The binder covers a largely hydrophobic helical surface of bacterial protoporphyrinogen IX dehydrogenase [quinone], together with the more polar loops beside it. All structures and binding effects described here are computed predictions, and none has been measured.

Target sequence: MSKTLLLYSSVHGQTRKICDVMAKQLGALGQQVTMAAIDDAPDLADFDRVAIGASIRHGKHNPAVFDYIRQHQQQLESKANGFFSVSLVARKPEKNTPETNPYMQAFLAKTEWKPKQLAVFGGNLDYQGYGAMDRNIIRFIMWITKGPTDPNTCIEYTDWGKVQEFAEQLAAQTLISRAG

Starting minibinder, 75 residues: EIDYEKEFEKFVRENGIGLSEKFVKRLLLLLEELLPAAEARRIARGAFRFVSRYLEGKDPKEVRRIKRAFERFLQ

Folding the sequences together gives this model.
């Protein structure tokens, strides 16, 4: 039974939720799944597959994600591996692929790690999860761009079919043999 | 075509917002987080035009920091 590690860097919980769902999907595909926050990552040596999921805060992924990758690049590259980015920008069809998403492109430009698979997922909009200043600013931005402004709005932009496809691809990656 | 300067002014007035360096930095970060770059820049440009008029006569040091934040974002 293949062992899979899902590492997440989450601000408002959506990246963790994506990992929760992905873990169930991977389990149905015969994987033994461990989830951890990237700051609490277990030893990669114990796993055959690894995926890192990261959300956007302050226009970029958390520096801890880049620090982890730098420290563990060789181990990551030796395994079945993937990376996914979560952002509200990804709700827009023109920005919802690895090739078109500006945060994914910034990630690829900033790291030497070349993940074997990439995905971009939409985040969630939950006004009640923000402080008053941010809530008002977000309501303005949504209003001016014809998005939802009701302060009780809770919309999940995540395409769960794409999450399923990412899980299936990760489970199907050929393992780099250690049988030598 | 949306007049972003006018809509931003309306938002500030209706919500009683104090225009501070902190608020402007939050605005610019959230624009970058929520919107494609081209649209974020258009809205930021409109906001910058309003803020430049609104801050006349305010603390020159804070005004400079606010204007620099917009200028970095727009470059």
């Amino acid at each position: 039974m293949s062992k899979t590690l899902l590492l997440y860097s989450s601000v408002h919980g959506q990246t963790r939720k994506i990992c929760d769902v992905m873990a169930k999907q991977l389990g149905a595909l015969g994987q033994q799944v461990t989830m951890a926050a990237i700051d609490d990552a277990p030893d990669l040596a114990d796993f055959d597959r690894v995926a890192i999921g990261a959300s956007i805060r302050h226009g970029k992924h958390n520096p801890a994600v880049f620090d982890y990758i730098r420290q563990h690049q060789q181990q990551l590259e030796s395994k079945a591996n993937g990376f996914f980015s979560v952002s509200l920008v990804a709700r827009k069809p023109e920005k919802n692929t690895p090739e078109t998403n500006p945060y994914m492109q910034a990630f690829l430009a900033k790291t030497e790690w070349k993940p074997k698979q990439l995905a971009v997922f939409g985040g969630n909009l939950d006004y009640q999860g923000y402080g008053a200043m941010d809530r008002n600013i977000i309501r303005f931005i949504m209003w001016i761009t014809k998005g939802p402004t009701d302060p009780n709005t809770c919309i999940e932009y995540t395409d769960w079919g794409k999450v399923q496809e990412f899980a299936e691809q990760l489970a199907a990656q050929t393992l780099i043999s250690r049988a030598g | 075509e949306i007049d972003y300067e006018k809509e931003f002014e309306k938002f500030v007035r209706e919500n009683g917002i104090g225009l501070s360096e902190k608020f402007v930095k939050r605005l610019l970060l959230l624009l970058e987080e929520l919107l494609p770059a081209a649209e974020a820049r258009r809205i930021a440009r409109g906001a910058f035009r309003f803020v430049s008029r609104y801050l006349e006569g305010k603390d020159p040091k804070e005004v400079r920091r606010i204007k620099r934040a917009f200028e970095r974002f727009l470059q």

At the start, the binder's first helix lies against target Phe140, Trp143 and Ile144. Its second helix sets leucines against target Ile137, Ile138 and Ile141 and reaches the target loop around His58, while binder Arg26 forms a salt bridge with target Asp134.

F23D+E33N+I43L is computed to be unfavorable against the starting design and is dropped. Binder Asp23 loses the phenylalanine's contact with target Ile137, plausibly a poor exchange beside a hydrophobic patch. Binder Asn33 trades target Ile56 and Tyr103 for Arg57 and hydrogen bonds to the His58 and Gly59 backbone, while binder Leu43 settles against target Phe140. No single edit can be blamed.

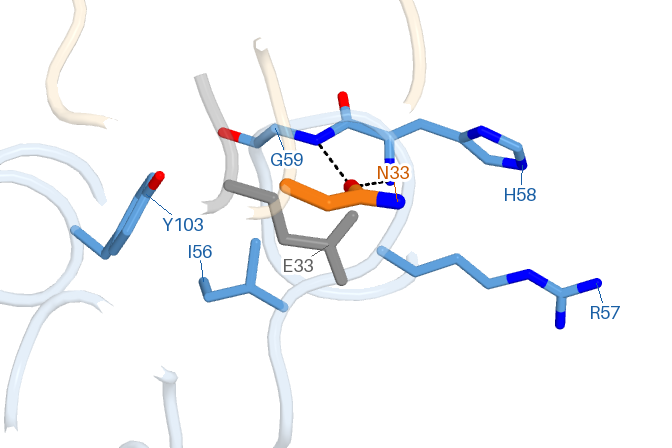
E33N beside target Ile56, Arg57, His58, Gly59 and Tyr103, with the old side chain gray, the new one orange and target residues blue. Each close-up shows one of several predicted models, with close polar atoms joined by dashes; the description keeps to bonds found in a majority of the models.

L30H is computed to be favorable and becomes the best design so far. In the binder's second helix, histidine keeps the leucine's contacts with target Asp134, Ile137 and Ile138 and adds a hydrogen bond to Asp134. A ring with polar nitrogens probably suits this boundary between acidic and hydrophobic surface.

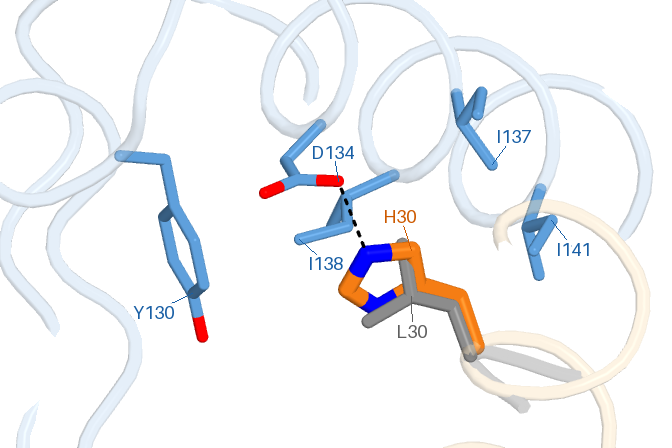
L30H among target Tyr130, Asp134, Ile137, Ile138 and Ile141.

On that background, I43V is computed to be unfavorable, so isoleucine stays. The smaller third-helix side chain still meets target Ile144 and adds Phe140. However, binder Leu34 loses its backbone hydrogen bond to target Arg91, and binder Leu35 leaves target Thr145. This rearrangement may cost more than the contacts gained elsewhere repay.

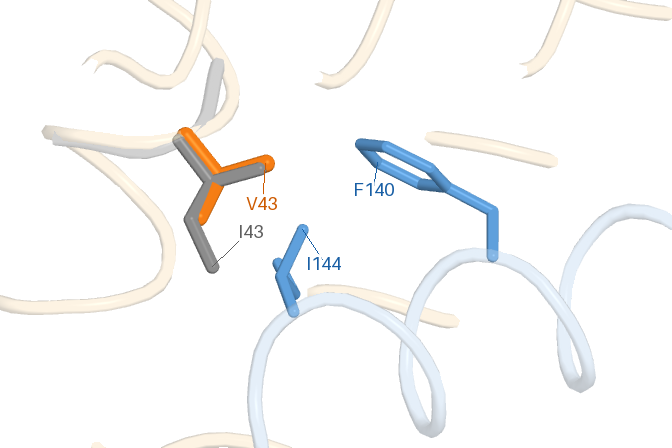
I43V near target Phe140 and Ile144, with the old binder laid onto the new pose.

The mutant I2L+F8I+L35M+E39D is computed to be unfavorable and is set aside. Binder Leu2 loses target Ile144, binder Ile8 retains target Phe140, and binder Asp39 gives up a marginal contact with target Thr145. In the loop after the second helix, binder Met35 exchanges packing against target Ile141 and Thr145 for a backbone hydrogen bond to Tyr103. Reduced hydrophobic coverage is a possible cause.

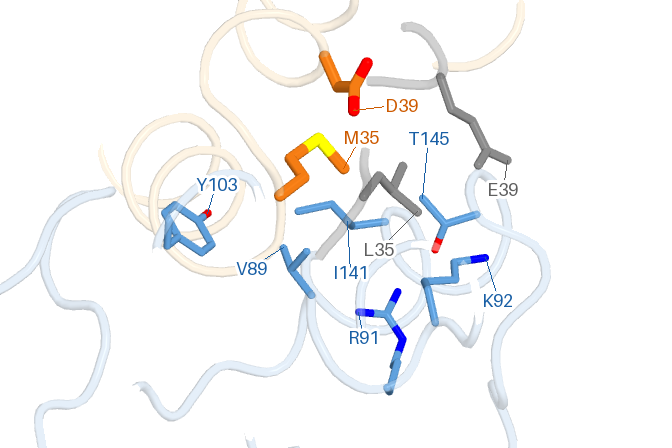
L35M and E39D with target Val89, Arg91, Lys92, Tyr103, Ile141 and Thr145.

For E32Y, the computed effect is unfavorable, and glutamate remains. The backbone hydrogen bond from this second-helix position switches from target Tyr103 to Gly59. Nearby, binder Glu33 and Leu34 lose their hydrogen bonds to target His58 and Arg91, respectively. Despite some new contacts, the bulky ring seems to unsettle this end of the helix.

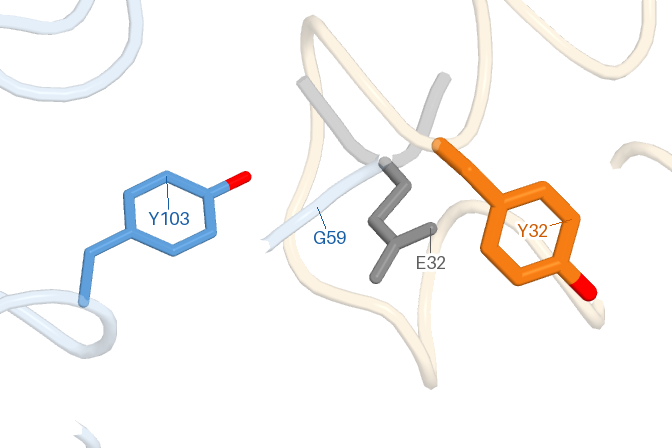
E32Y beside target Gly59 and Tyr103.

Together, E7Q+F11D+F23Y+R26F are computed to be unfavorable and are not kept. Binder Phe26 reaches target His58 but cannot form the arginine's salt bridge with Asp134. Binder Asp11 loses target Asn136 and places a charge against Phe140. Either change could outweigh binder Gln7's added contact with target Ile144; binder Tyr23 keeps the same partners as before.

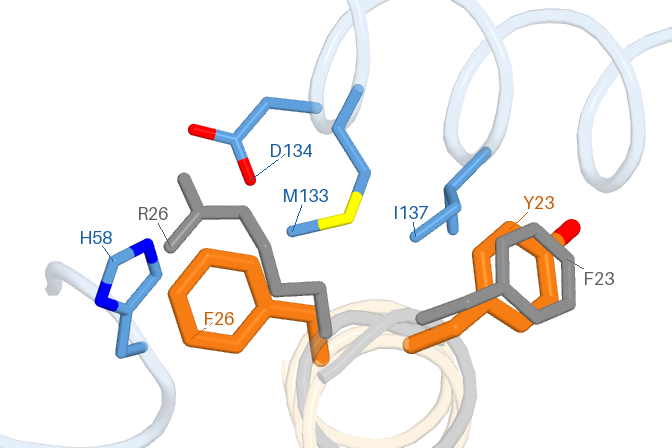
R26F and F23Y with target His58, Met133, Asp134 and Ile137.

E33D is computed to be favorable and joins L30H in the best design so far. The binder residue shifts from target Ile56 to Arg57 while preserving hydrogen bonds to the backbone of target His58 and Gly59. The shorter acid may hold this loop with less flexibility to surrender, and its charge suits the neighboring arginine.

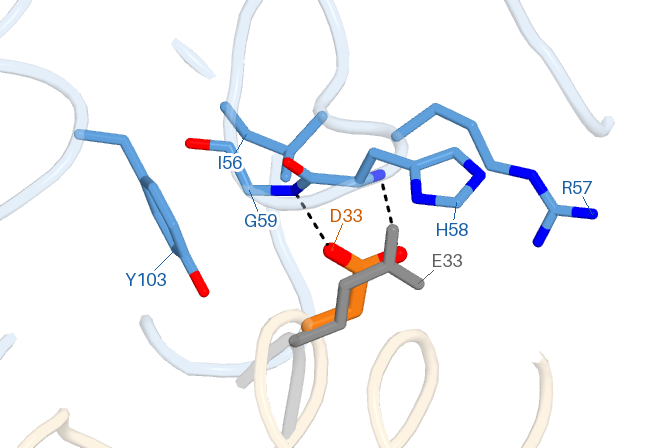
E33D with target Ile56, Arg57, His58, Gly59 and Tyr103.

The combination N15Q+L29E+E32A is computed to be favorable, and all three edits are carried forward. In the first helix, binder Gln15 forms a hydrogen bond with target Asn136, which the shorter asparagine only grazes. Binder Glu29 stays against target His58. Binder Ala32 sheds contacts with target His58 and Gly59 but keeps its backbone hydrogen bond to Tyr103. The glutamine's reach is a plausible explanation, though it is not tested alone.

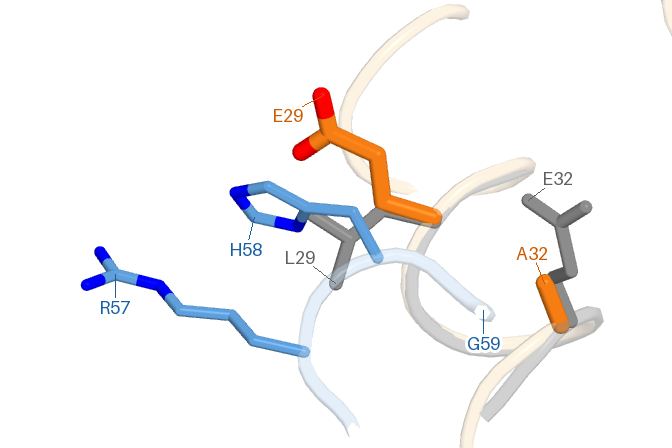
E32A and L29E near target Arg57, His58 and Gly59.

E29R+D33E+P36D is computed to be strongly unfavorable and is discarded. Binder Arg29 still meets target His58, but binder Glu33 loses packing against target Arg57 and His58 and the hydrogen bond to Gly59. Binder Asp36 swaps the proline's contacts with target Val89 and Lys92 for Pro102 and forms a salt bridge with Lys95. Binder Gln15 also loses its hydrogen bond. New charge pairing apparently cannot make up for the disturbed fit.

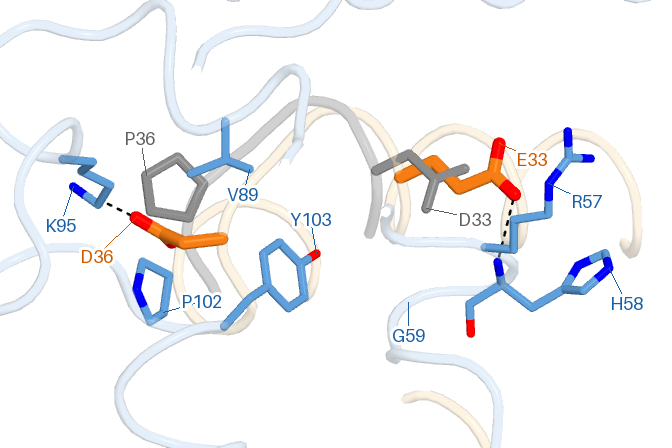
D33E and P36D with target Arg57, His58, Gly59, Val89, Lys95, Pro102 and Tyr103.

By itself, L27K is computed to be strongly unfavorable, so leucine is retained. This second-helix position touches target Ile137 before and after, and the contacts alone do not explain the penalty. A likely cost is burying a charged amine against hydrophobic surface.

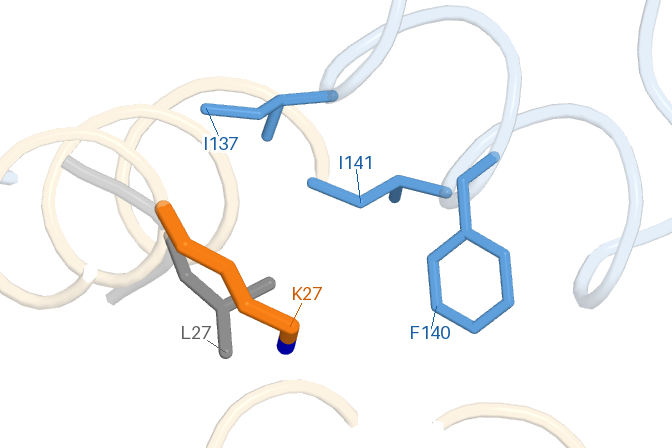
L27K facing target Ile137, Phe140 and Ile141.

E29K is computed to be about neutral and is not adopted. Lysine rests against target His58 as glutamate does, although binder Ile2 and Asp33 lose packing against target Ile144 and His58, respectively. Tolerance of the reversal suggests that charge matters little at binder position 29.

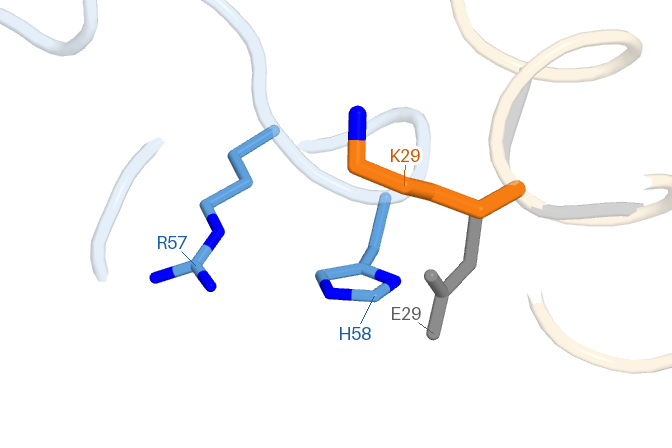
E29K beside target Arg57 and His58.

With I17V, predicted binding is essentially unchanged, and the best design so far stands. Neither side chain at this binder loop position makes a lasting contact with the target, which is consistent with the lack of effect.

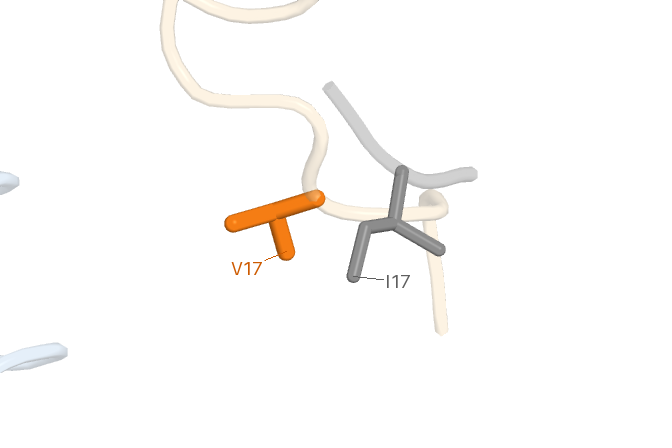
I17V, with no target residue close enough to be drawn.

F23L+A37P+V51A+L74I is computed to be favorable, and the whole set is kept. Binder Leu23 maintains contact with target Met133 and Ile137, while nearby binder Leu27 extends its packing to target Phe140 and Ile141. Binder Pro37 newly meets target Pro102 and may stiffen the start of the third helix. Binder positions 51 and 74 remain off the interface. Closer packing could explain the gain, but the credit cannot be divided among the edits.

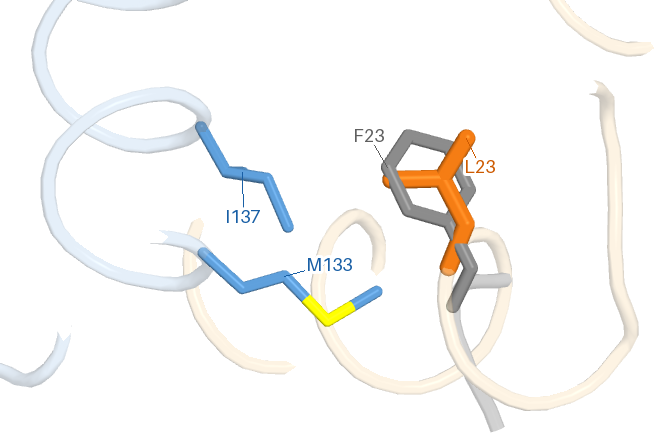
F23L against target Met133 and Ile137.

The edit A32G is computed to be unfavorable, leaving alanine in place. The backbone hydrogen bond to target Tyr103 survives, but neighboring binder Asp33 loses its packing against target His58. Glycine's flexibility probably loosens the end of the second helix.

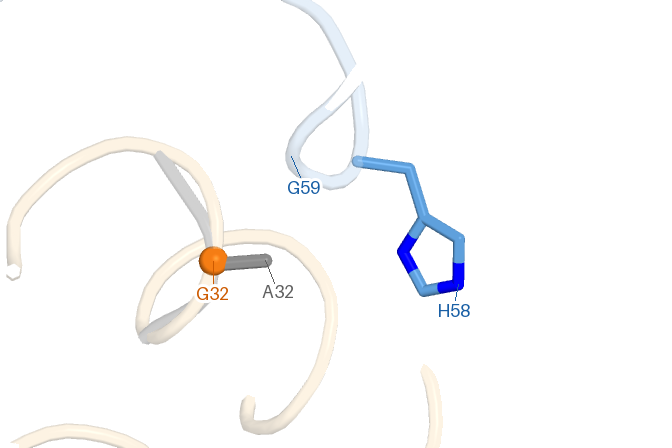
A32G near target His58 and Gly59.

Relative to the best design so far, L23Y+E29M+L31M+I43V is computed to be unfavorable and is dropped. Binder Tyr23, Met31 and Val43 keep their predecessors' partners, and binder Met29 adds target Arg57. Elsewhere, binder Glu7, Phe11 and Leu27 lose target Ile144, Ile137 and Phe140, respectively, and binder Arg26 approaches the like charge of target Arg57. Looser packing and repulsion may both contribute.

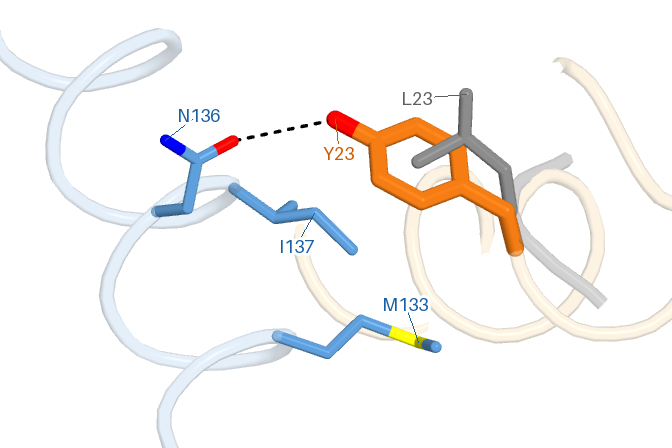
L23Y with target Met133, Asn136 and Ile137.

The best design overall carries N15Q+F23L+L29E+L30H+E32A+E33D+A37P+V51A+L74I. It is computed to be far more favorable than the start, and its interface is predicted with confidence.

Final sequence: EIDYEKEFEKFVREQGIGLSEKLVKRLLEHLADLLPPAEARRIARGAFRFASRYLEGKDPKEVRRIKRAFERFIQ

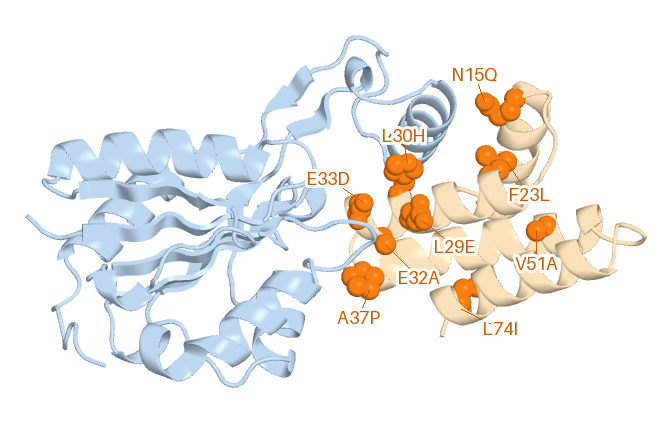
The final complex, with the target pale blue, the binder pale orange and side chains that differ from the start as orange spheres.

Against this target, the predictions favor a hydrophobic center with well-placed polar groups around it. Binder Phe8, Phe11, Leu23, Leu27, Leu31, Leu34, Leu35 and Ile43 cover the target helix from Met133 to Thr145. Single edits support leucine over lysine at binder position 27 and isoleucine over valine at 43.

At the polar edge, the clearest predicted preferences are binder His30, hydrogen-bonded to target Asp134, and the short binder Asp33, bonded to the backbone of target His58 and Gly59. The final model also pairs binder Arg26 with target Asp134 and binder Gln15 with target Asn136, and sets binder Pro36 and Pro37 against the target patch around Val89, Lys95 and Pro102. Support for these comes only from combined edits.

Binder position 29 accepts either charge, whereas 32 is well served by a small, helix-forming alanine. The predictions argue against glycine or tyrosine at 32, against lengthening the acid at 33, and most sharply against placing a charged lysine in the hydrophobic center at 27.